User: The target is a DUF167 domain-containing protein from Spirochaetia: MRSLRVTVKPNCKTVGIEKPDPDHWIVKVREPATEGKANRAVILAVARELEVPPSSVTIHRGEKGKEKQLRII

The starting binder is a nanobody: EVQLVESGGGVVQPGGSLRLSCAASGFTVSSNSMYWYRQAAGIERELIASIFRSGRTTYVDSVKGRFTISRDNSENTMYLQMNSLRAEDTGLYYCAALVLSSLGLDTYWGQGTLVTVSS

Computed backbone of the complex, before any changes:
């Protein structure tokens, strides 16, 4: 099972996704660095970008850090 | 086996046009997100255009209005129409696909096609 590497930038005024590689995304979210809020925002942003249900997106590694590995099923 | 094969690169004068092709096998282009990246000498590879499963497209500012990403499902091929080419568009152009299957998410790259814009 392959995963998506995400670098999270919290507390951004401008939201968006940069993709230095197709499997490495930089996700900018408005939510604060409080891990629960930023994590939820990242899951929703990734699900929207991939056009899959949010339930398909899970954080496999890095739940407490800015560098995350997400799995999509 | 998944493969992506780019073609259509070449030498063109400033102001000219080229159409790049990315022929796909092993997956359906309309069911996956696909991308064009480019790499100029001495610069990291940059995303320039995306086409999503829904057909939605996005572009970086430097190519908006000049480049158009598209796909042809009957040919299983993605395209990049490049108009009003400039010297700074010179580089190696790669297609890429983010393929979602029951086994997860995988990334595939083509080998690249060279575009040279010179007078």
């Amino acid at each position: 099972m392959r995963s998506l590497r995400v670098t999270v930038k919290p507390n951004c005024k401008t939201v968006g996704i940069e993709k230095p590689d197709p499997d490495h995304w930089i996700v900018k979210v408005r939510e604060p660095a409080t891990e629960g809020k930023a994590n939820r925002a990242v899951i929703l942003a990734v699900a929207r970008e991939l056009e899959v249900p949010p339930s398909s997106v899970t954080i496999h590694r890095g739940e407490k850090g800015k560098e995350k590995q997400l799995r999509i099923i | 086996e998944v493969q992506l094969v780019e073609s259509g690169g070449g030498v063109v004068q400033p102001g000219g046009s080229l159409r790049l092709s990315c022929a796909a096998s092993g997956f359906t282009v309309s069911s996956n997100s696909m991308y064009w990246y480019r790499q100029a000498a001495g610069i990291e590879r940059e995303l320039i255009a995306s086409i999503f499963r829904s057909g939605r497209t996005t572009y970086v500012d430097s190519v908006k209005g000049r480049f158009t990403i598209s796909r042809d499902n009957s040919e299983n091929t993605m395209y990049l129409q490049m108009n009003s080419l400039r010297a700074e568009d010179t580089g190696l152009y790669y297609c890429a696909a983010l393929v979602l299957s029951s086994l997860g998410l995988d990334t595939y790259w083509g080998q690249g096609t060279l575009v040279t814009v010179s007078s």

Where does it sit on the target?

Model: The structures and binding changes here all come from computational modelling, and none is measured. Numbering is sequential along each chain, with no antibody scheme.

The nanobody covers three patches. At the target loop from Lys19 to Asp23, binder Tyr35, Tyr37, Leu98, Thr107 and Trp109 gather around target Pro22, and both tyrosines hydrogen-bond to target Lys19. CDR2 faces the acidic target stretch of Glu49, Leu50 and Glu51. CDR3 also reaches target Ile72, near the target's N-terminus.

User: What does changing binder Ala96 to Tyr do to binding?

Model: It sharply weakens predicted binding. Ala96, at the base of CDR3, just grazes target Pro22, and with tyrosine there the nanobody cannot be placed reliably on the target. A large ring probably has no room in a spot that holds a methyl group. The starting design remains the current lead.

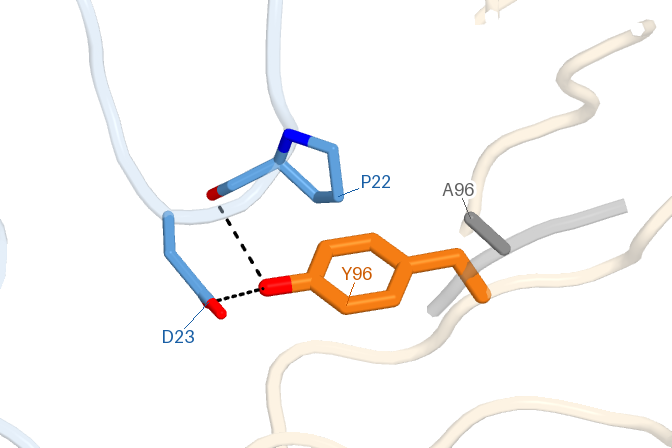
Binder Ala96 to Tyr beside target Pro22 and Asp23, with the old side chain in gray, the new one in orange and target residues in blue. Each close-up shows one of several predicted models, with close polar atoms joined by dashes; the text follows the consensus of the predictions, so the two can differ.

User: Up, down or flat: how does binder Asp106 to Glu affect binding?

Model: Flat, by prediction. This CDR3 aspartate brushes target Arg2, while the longer glutamate rests against it. The charge is the same and the closer contact brings no clear benefit, so Asp106 stays.

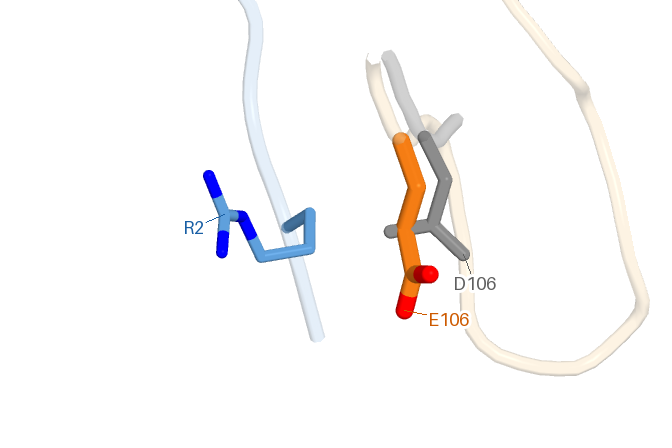
Binder Asp106 to Glu beside target Arg2.

User: Would you expect Ser102 to Val to help the binder engage the target?

Model: No, modelled engagement seems unaffected. Ser102 in CDR3 has only a glancing contact with target Ile73, and valine makes no lasting contact. A more hydrophobic side chain apparently has nothing to bury itself against here, and the mutation is not kept.

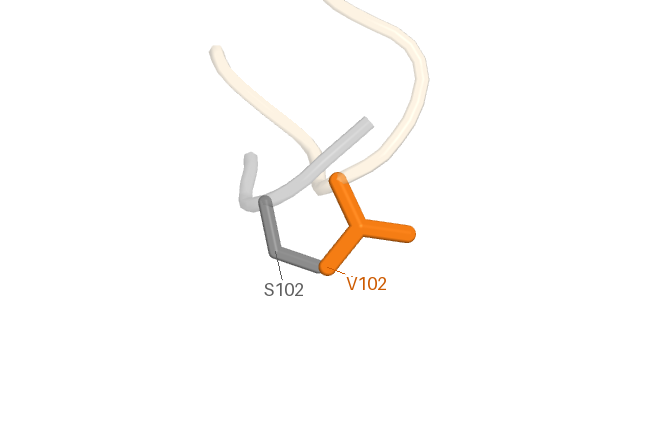
Binder Ser102 to Val, with no target residue near enough to be drawn.

User: In which direction does binder Leu105 to Ile push binding?

Model: Upward in the predictions, and this mutant becomes the current lead. Leu105 in CDR3 skims target Arg2, Ser3, Leu4 and Ile72, whereas isoleucine settles against Ile72. Isoleucine is the same size but branches closer to the backbone, which may fit this hydrophobic spot better. Elsewhere, binder Arg56 gains a salt bridge to target Glu51.

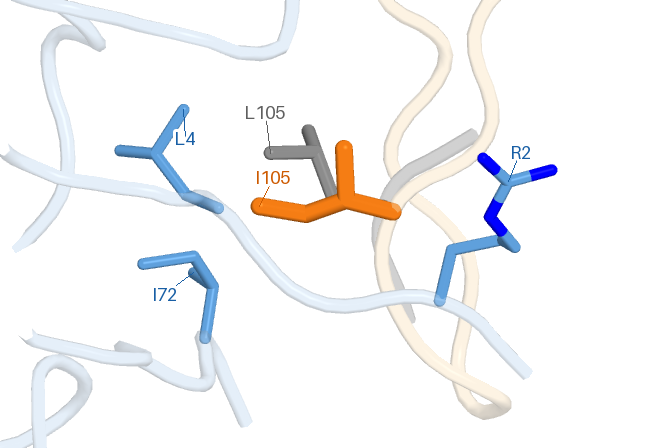
Binder Leu105 to Ile with target Arg2, Leu4 and Ile72.

User: What does binder Ser33 to Phe do to binding?

Model: It strengthens predicted binding. Ser33 in CDR1 has no stable partner on the target, but phenylalanine reaches target Leu50, plausibly covering nonpolar surface that serine leaves open. Nearby, binder Phe52 gains contact with target Glu51. There are losses too: binder Tyr35 stops packing against target Lys19, and the backbone of binder Arg53 gives up its hydrogen bond to target Glu51. Phe33 joins Ile105 in the current lead.

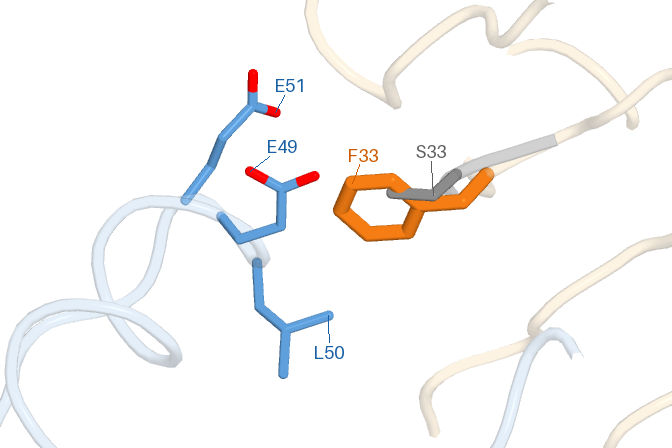
Binder Ser33 to Phe with target Glu49, Leu50 and Glu51.

User: Is binding up, down or flat with binder Arg53 to Asn?

Model: Far down, as computed. In the current lead, this CDR2 arginine only lightly touches target Leu50, Glu51 and Val52, yet the mutant has no dependable binding position. Such faint contacts do not explain so large a loss, although a positive charge may matter beside this acidic stretch. Arg53 stays.

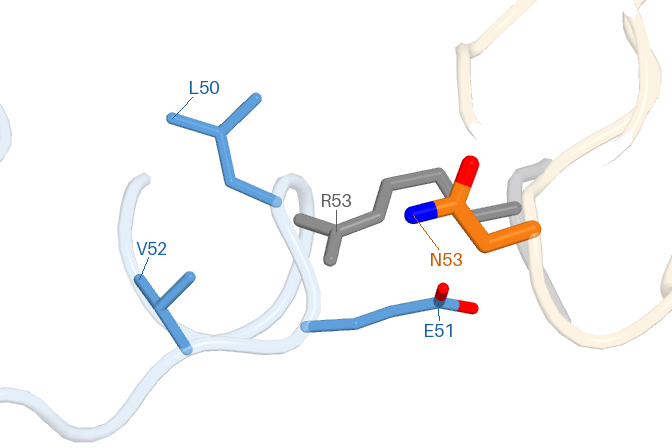
Binder Arg53 to Asn, with the mutant laid onto the earlier design's pose beside target Leu50, Glu51 and Val52.

User: Should Thr107 to Asp help the binder engage?

Model: No, it is predicted to hinder engagement severely. Thr107 in CDR3 lies against target Pro22 and Asp23 and hydrogen-bonds to the latter. The mutant docks differently, with Asp107 forming a salt bridge to target Arg40. A likely reason is that a negative charge next to target Asp23 disfavors the original arrangement, so the new bridge is no sign of a better fit. The current lead is unchanged.

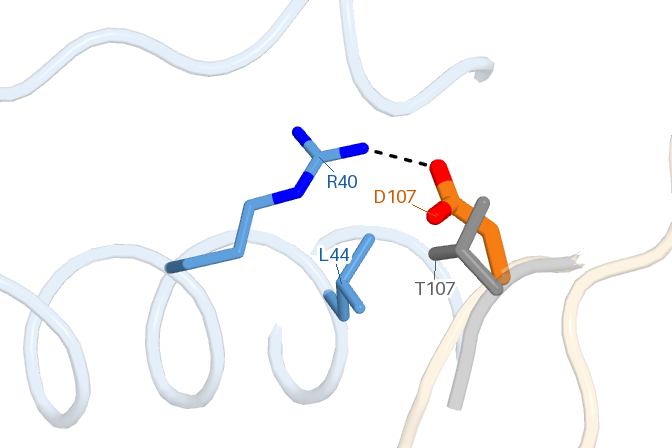
Binder Thr107 to Asp, with the old binder laid onto the new pose beside target Arg40 and Leu44.

User: Which way does binder Thr107 to Ala push binding?

Model: Upward, according to the model. Alanine keeps the packing against target Pro22 and Asp23 without threonine's hydrogen bond. Binder Leu98 gains contact with target Asp23 and binder Asp106 with target Arg2, while binder Ile105 loses contact with target Leu4. A small, uncharged side chain may let CDR3 sit more snugly, outweighing the lost bond. The current lead now carries Phe33, Ile105 and Ala107.

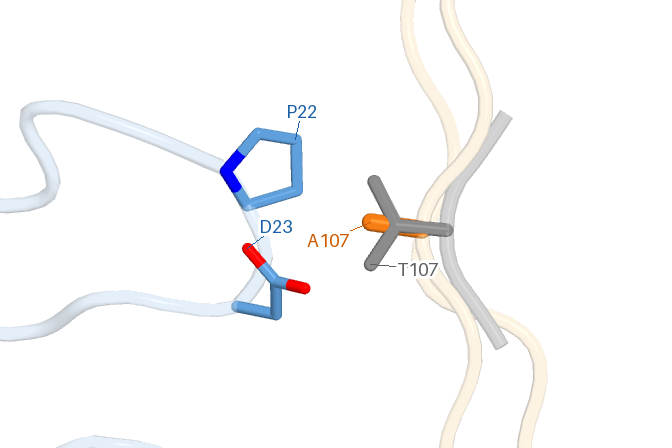
Binder Thr107 to Ala with target Pro22 and Asp23.

User: What happens to binding with binder Phe52 to Tyr?

Model: Nothing notable; predicted binding holds steady. In this CDR2 position either ring rests on target Glu49 and Glu51, and tyrosine adds a hydrogen bond to Glu49. That bond may simply replace ones both groups would make with water. Phe52 is retained.

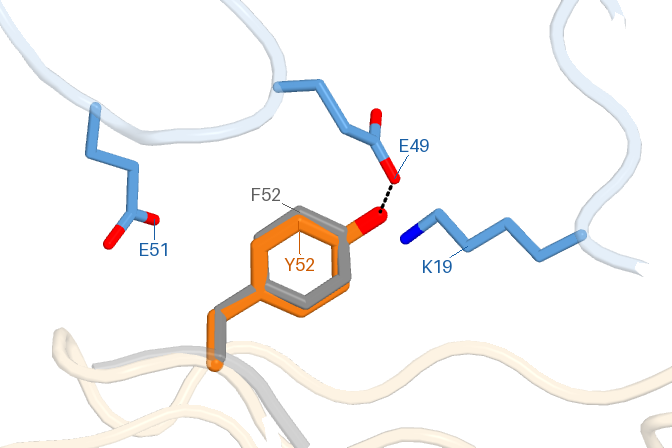
Binder Phe52 to Tyr with target Lys19, Glu49 and Glu51.

User: Up, down or flat for binder Phe33 to His?

Model: Flat in the model. Histidine preserves the contact with target Leu50, hydrogen-bonds to its backbone and also meets target Glu51. Binder Arg56 gains salt bridges to target Glu49 and Glu51 as well. Since these additions give no net advantage, the useful feature may be what both residues offer and serine lacks, a ring that reaches Leu50. Phe33 stays.

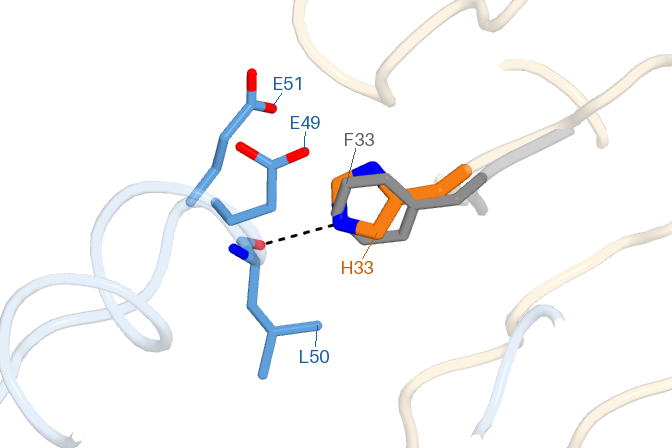
Binder Phe33 to His with target Glu49, Leu50 and Glu51.

User: Would you expect binder Ile105 to Arg to help?

Model: No, it is expected to hinder binding greatly. Isoleucine's contact with target Ile72 disappears, and arginine lies against target Arg2 instead. Binder Asp106 also loses its salt bridge to Arg2, though binder Arg53 gains a hydrogen bond to the backbone of target Leu50. Trading a hydrophobic contact for two adjacent positive charges probably does the damage. The current lead keeps Ile105.

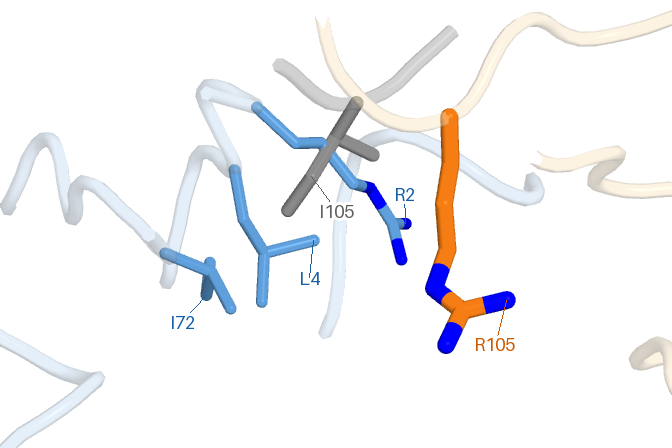
Binder Ile105 to Arg with target Arg2, Leu4 and Ile72.

User: In which direction does binder Asp106 to Glu push binding on the current lead as it now stands?

Model: Nowhere; computed binding stays put again. Aspartate now both packs against target Arg2 and forms a salt bridge with it, and glutamate does the same, while binder Ile105 picks up contact with target Ser3. Either length of acidic side chain seems to serve, so Asp106 remains.

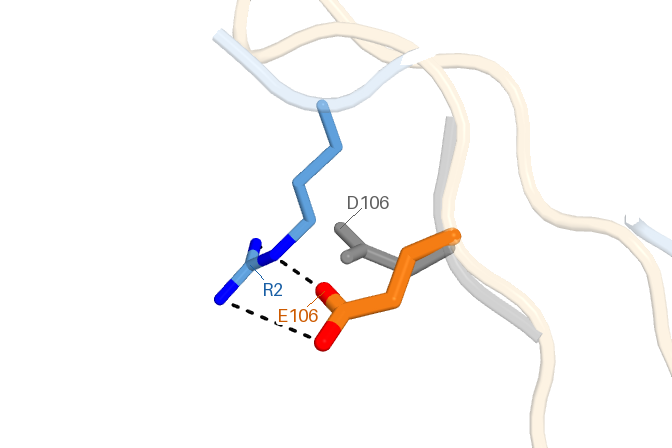
Binder Asp106 to Glu next to target Arg2.

User: What does binder Leu100 to Tyr do to binding?

Model: It weakens predicted binding. Leu100 in CDR3 only brushes target Leu50 at this stage, and tyrosine grazes target Leu50, Val52 and Ile72 without settling on any. Meanwhile, binder Leu98 loses its packing against target Pro22, as does binder Ile105 against target Ile72. The bulkier ring may nudge these neighbors out of place. Leu100 stays.

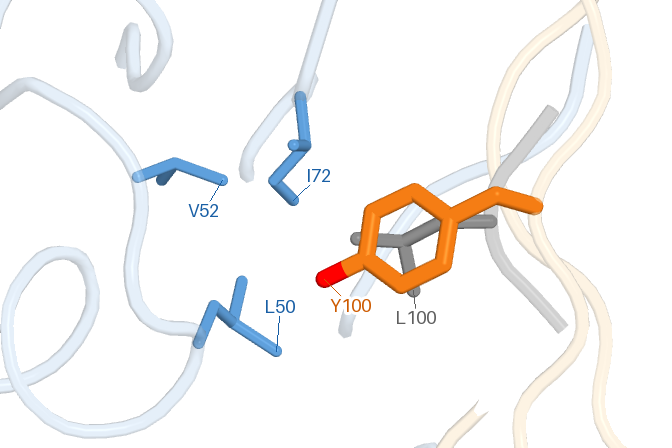
Binder Leu100 to Tyr with target Leu50, Val52 and Ile72.

User: Does binder Phe52 to Ala leave binding up, down or flat?

Model: Flat, the predictions say. Removing the ring gives up the packing against target Glu49 and Glu51, leaving a faint touch on Glu51. Binder Arg56 gains a salt bridge to that glutamate, and binder Ile105 gains contacts with target Ser3 and Leu4. Either these compensate or the ring contributes little. The mutation is not carried forward.

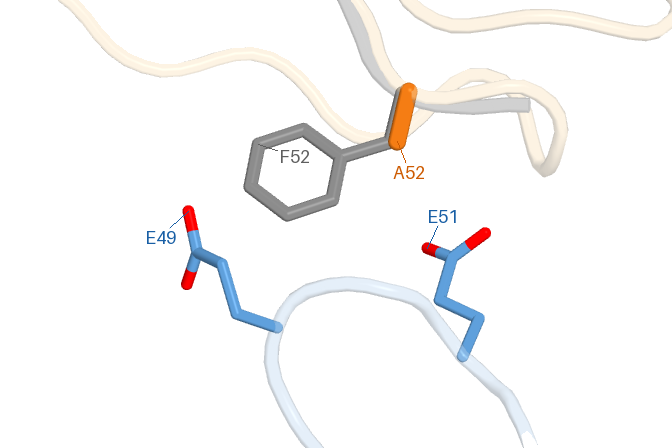
Binder Phe52 to Ala with target Glu49 and Glu51.

User: Would Ile105 to Tyr help the binder engage?

Model: No, modelled binding is far worse. Tyrosine still meets target Ile72 and adds target Leu50, and binder Leu103 gains a backbone-to-backbone hydrogen bond with target Arg2. These contacts do not account for the drop. Taken with the arginine mutant, it suggests that this position needs a compact aliphatic side chain. Ile105 is retained.

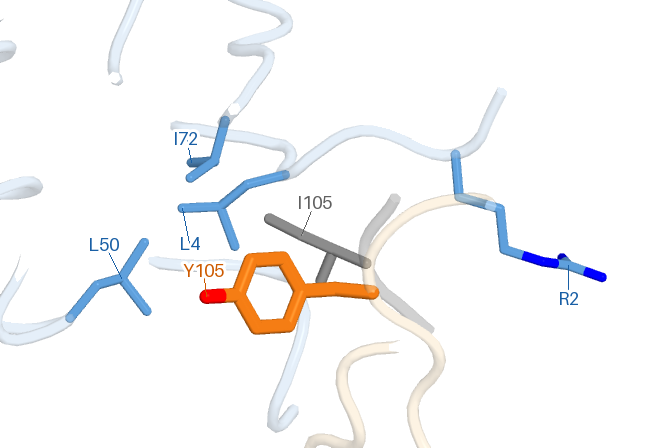
Binder Ile105 to Tyr with target Arg2, Leu4, Leu50 and Ile72.

User: Which way does binder Phe52 to Arg move binding?

Model: Neither way, by prediction. Arginine replaces the ring's packing against target Glu49 with a salt bridge and still lies against target Glu51. The charges match, but an exposed salt bridge often yields little. With phenylalanine, tyrosine, alanine and arginine all faring alike, this position looks permissive, and the current lead stands.

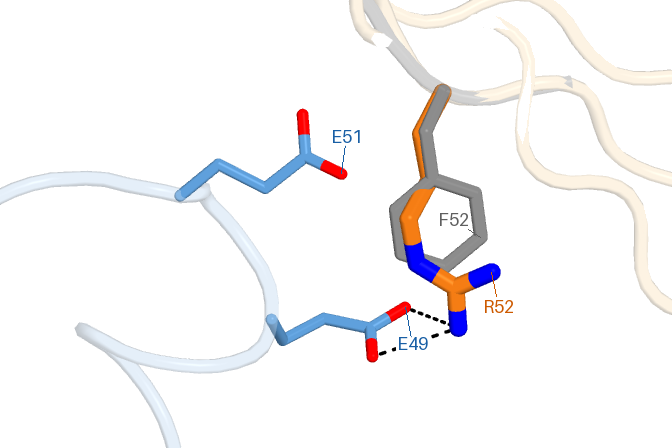
Binder Phe52 to Arg with target Glu49 and Glu51.

User: Which design ranks best overall?

Model: The one combining Ser33 to Phe, Leu105 to Ile and Thr107 to Ala. It is predicted to bind far better than the starting nanobody, and its interface is modelled with confidence.

Its sequence is: EVQLVESGGGVVQPGGSLRLSCAASGFTVSSNFMYWYRQAAGIERELIASIFRSGRTTYVDSVKGRFTISRDNSENTMYLQMNSLRAEDTGLYYCAALVLSSLGIDAYWGQGTLVTVSS

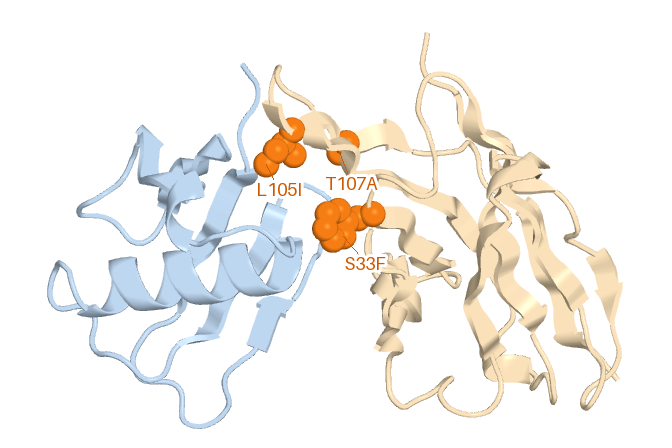
The whole final complex, with the target in pale blue, the binder in pale orange and the side chains that differ from the start as orange spheres.

User: What does this target want from a binder?

Model: Around the target's Lys19 to Asp23 loop, the predictions favor a design with aromatic and nonpolar side chains. Binder Tyr35, Tyr37, Leu98, Ala107 and Trp109 enclose target Pro22, and binder Leu47 meets target Lys19. Of these, only position 107 is varied here, and it does best small and uncharged.

At the acidic stretch, they favor a ring at binder position 33 against target Leu50, and arginine over asparagine at binder position 53, while binder Ser54 hydrogen-bonds to target Glu51. At the third patch, they favor isoleucine at binder position 105 against target Ile72, with either acidic residue at binder position 106 pairing with target Arg2. Binder positions 52 and 102 tolerate the substitutions tried.

In the binder, the predictions argue against bulky tyrosine at 96, 100 or 105, arginine at 105 and a negative charge at 107. Across these mutants, a close nonpolar fit is a better guide to predicted binding than an added hydrogen bond or salt bridge.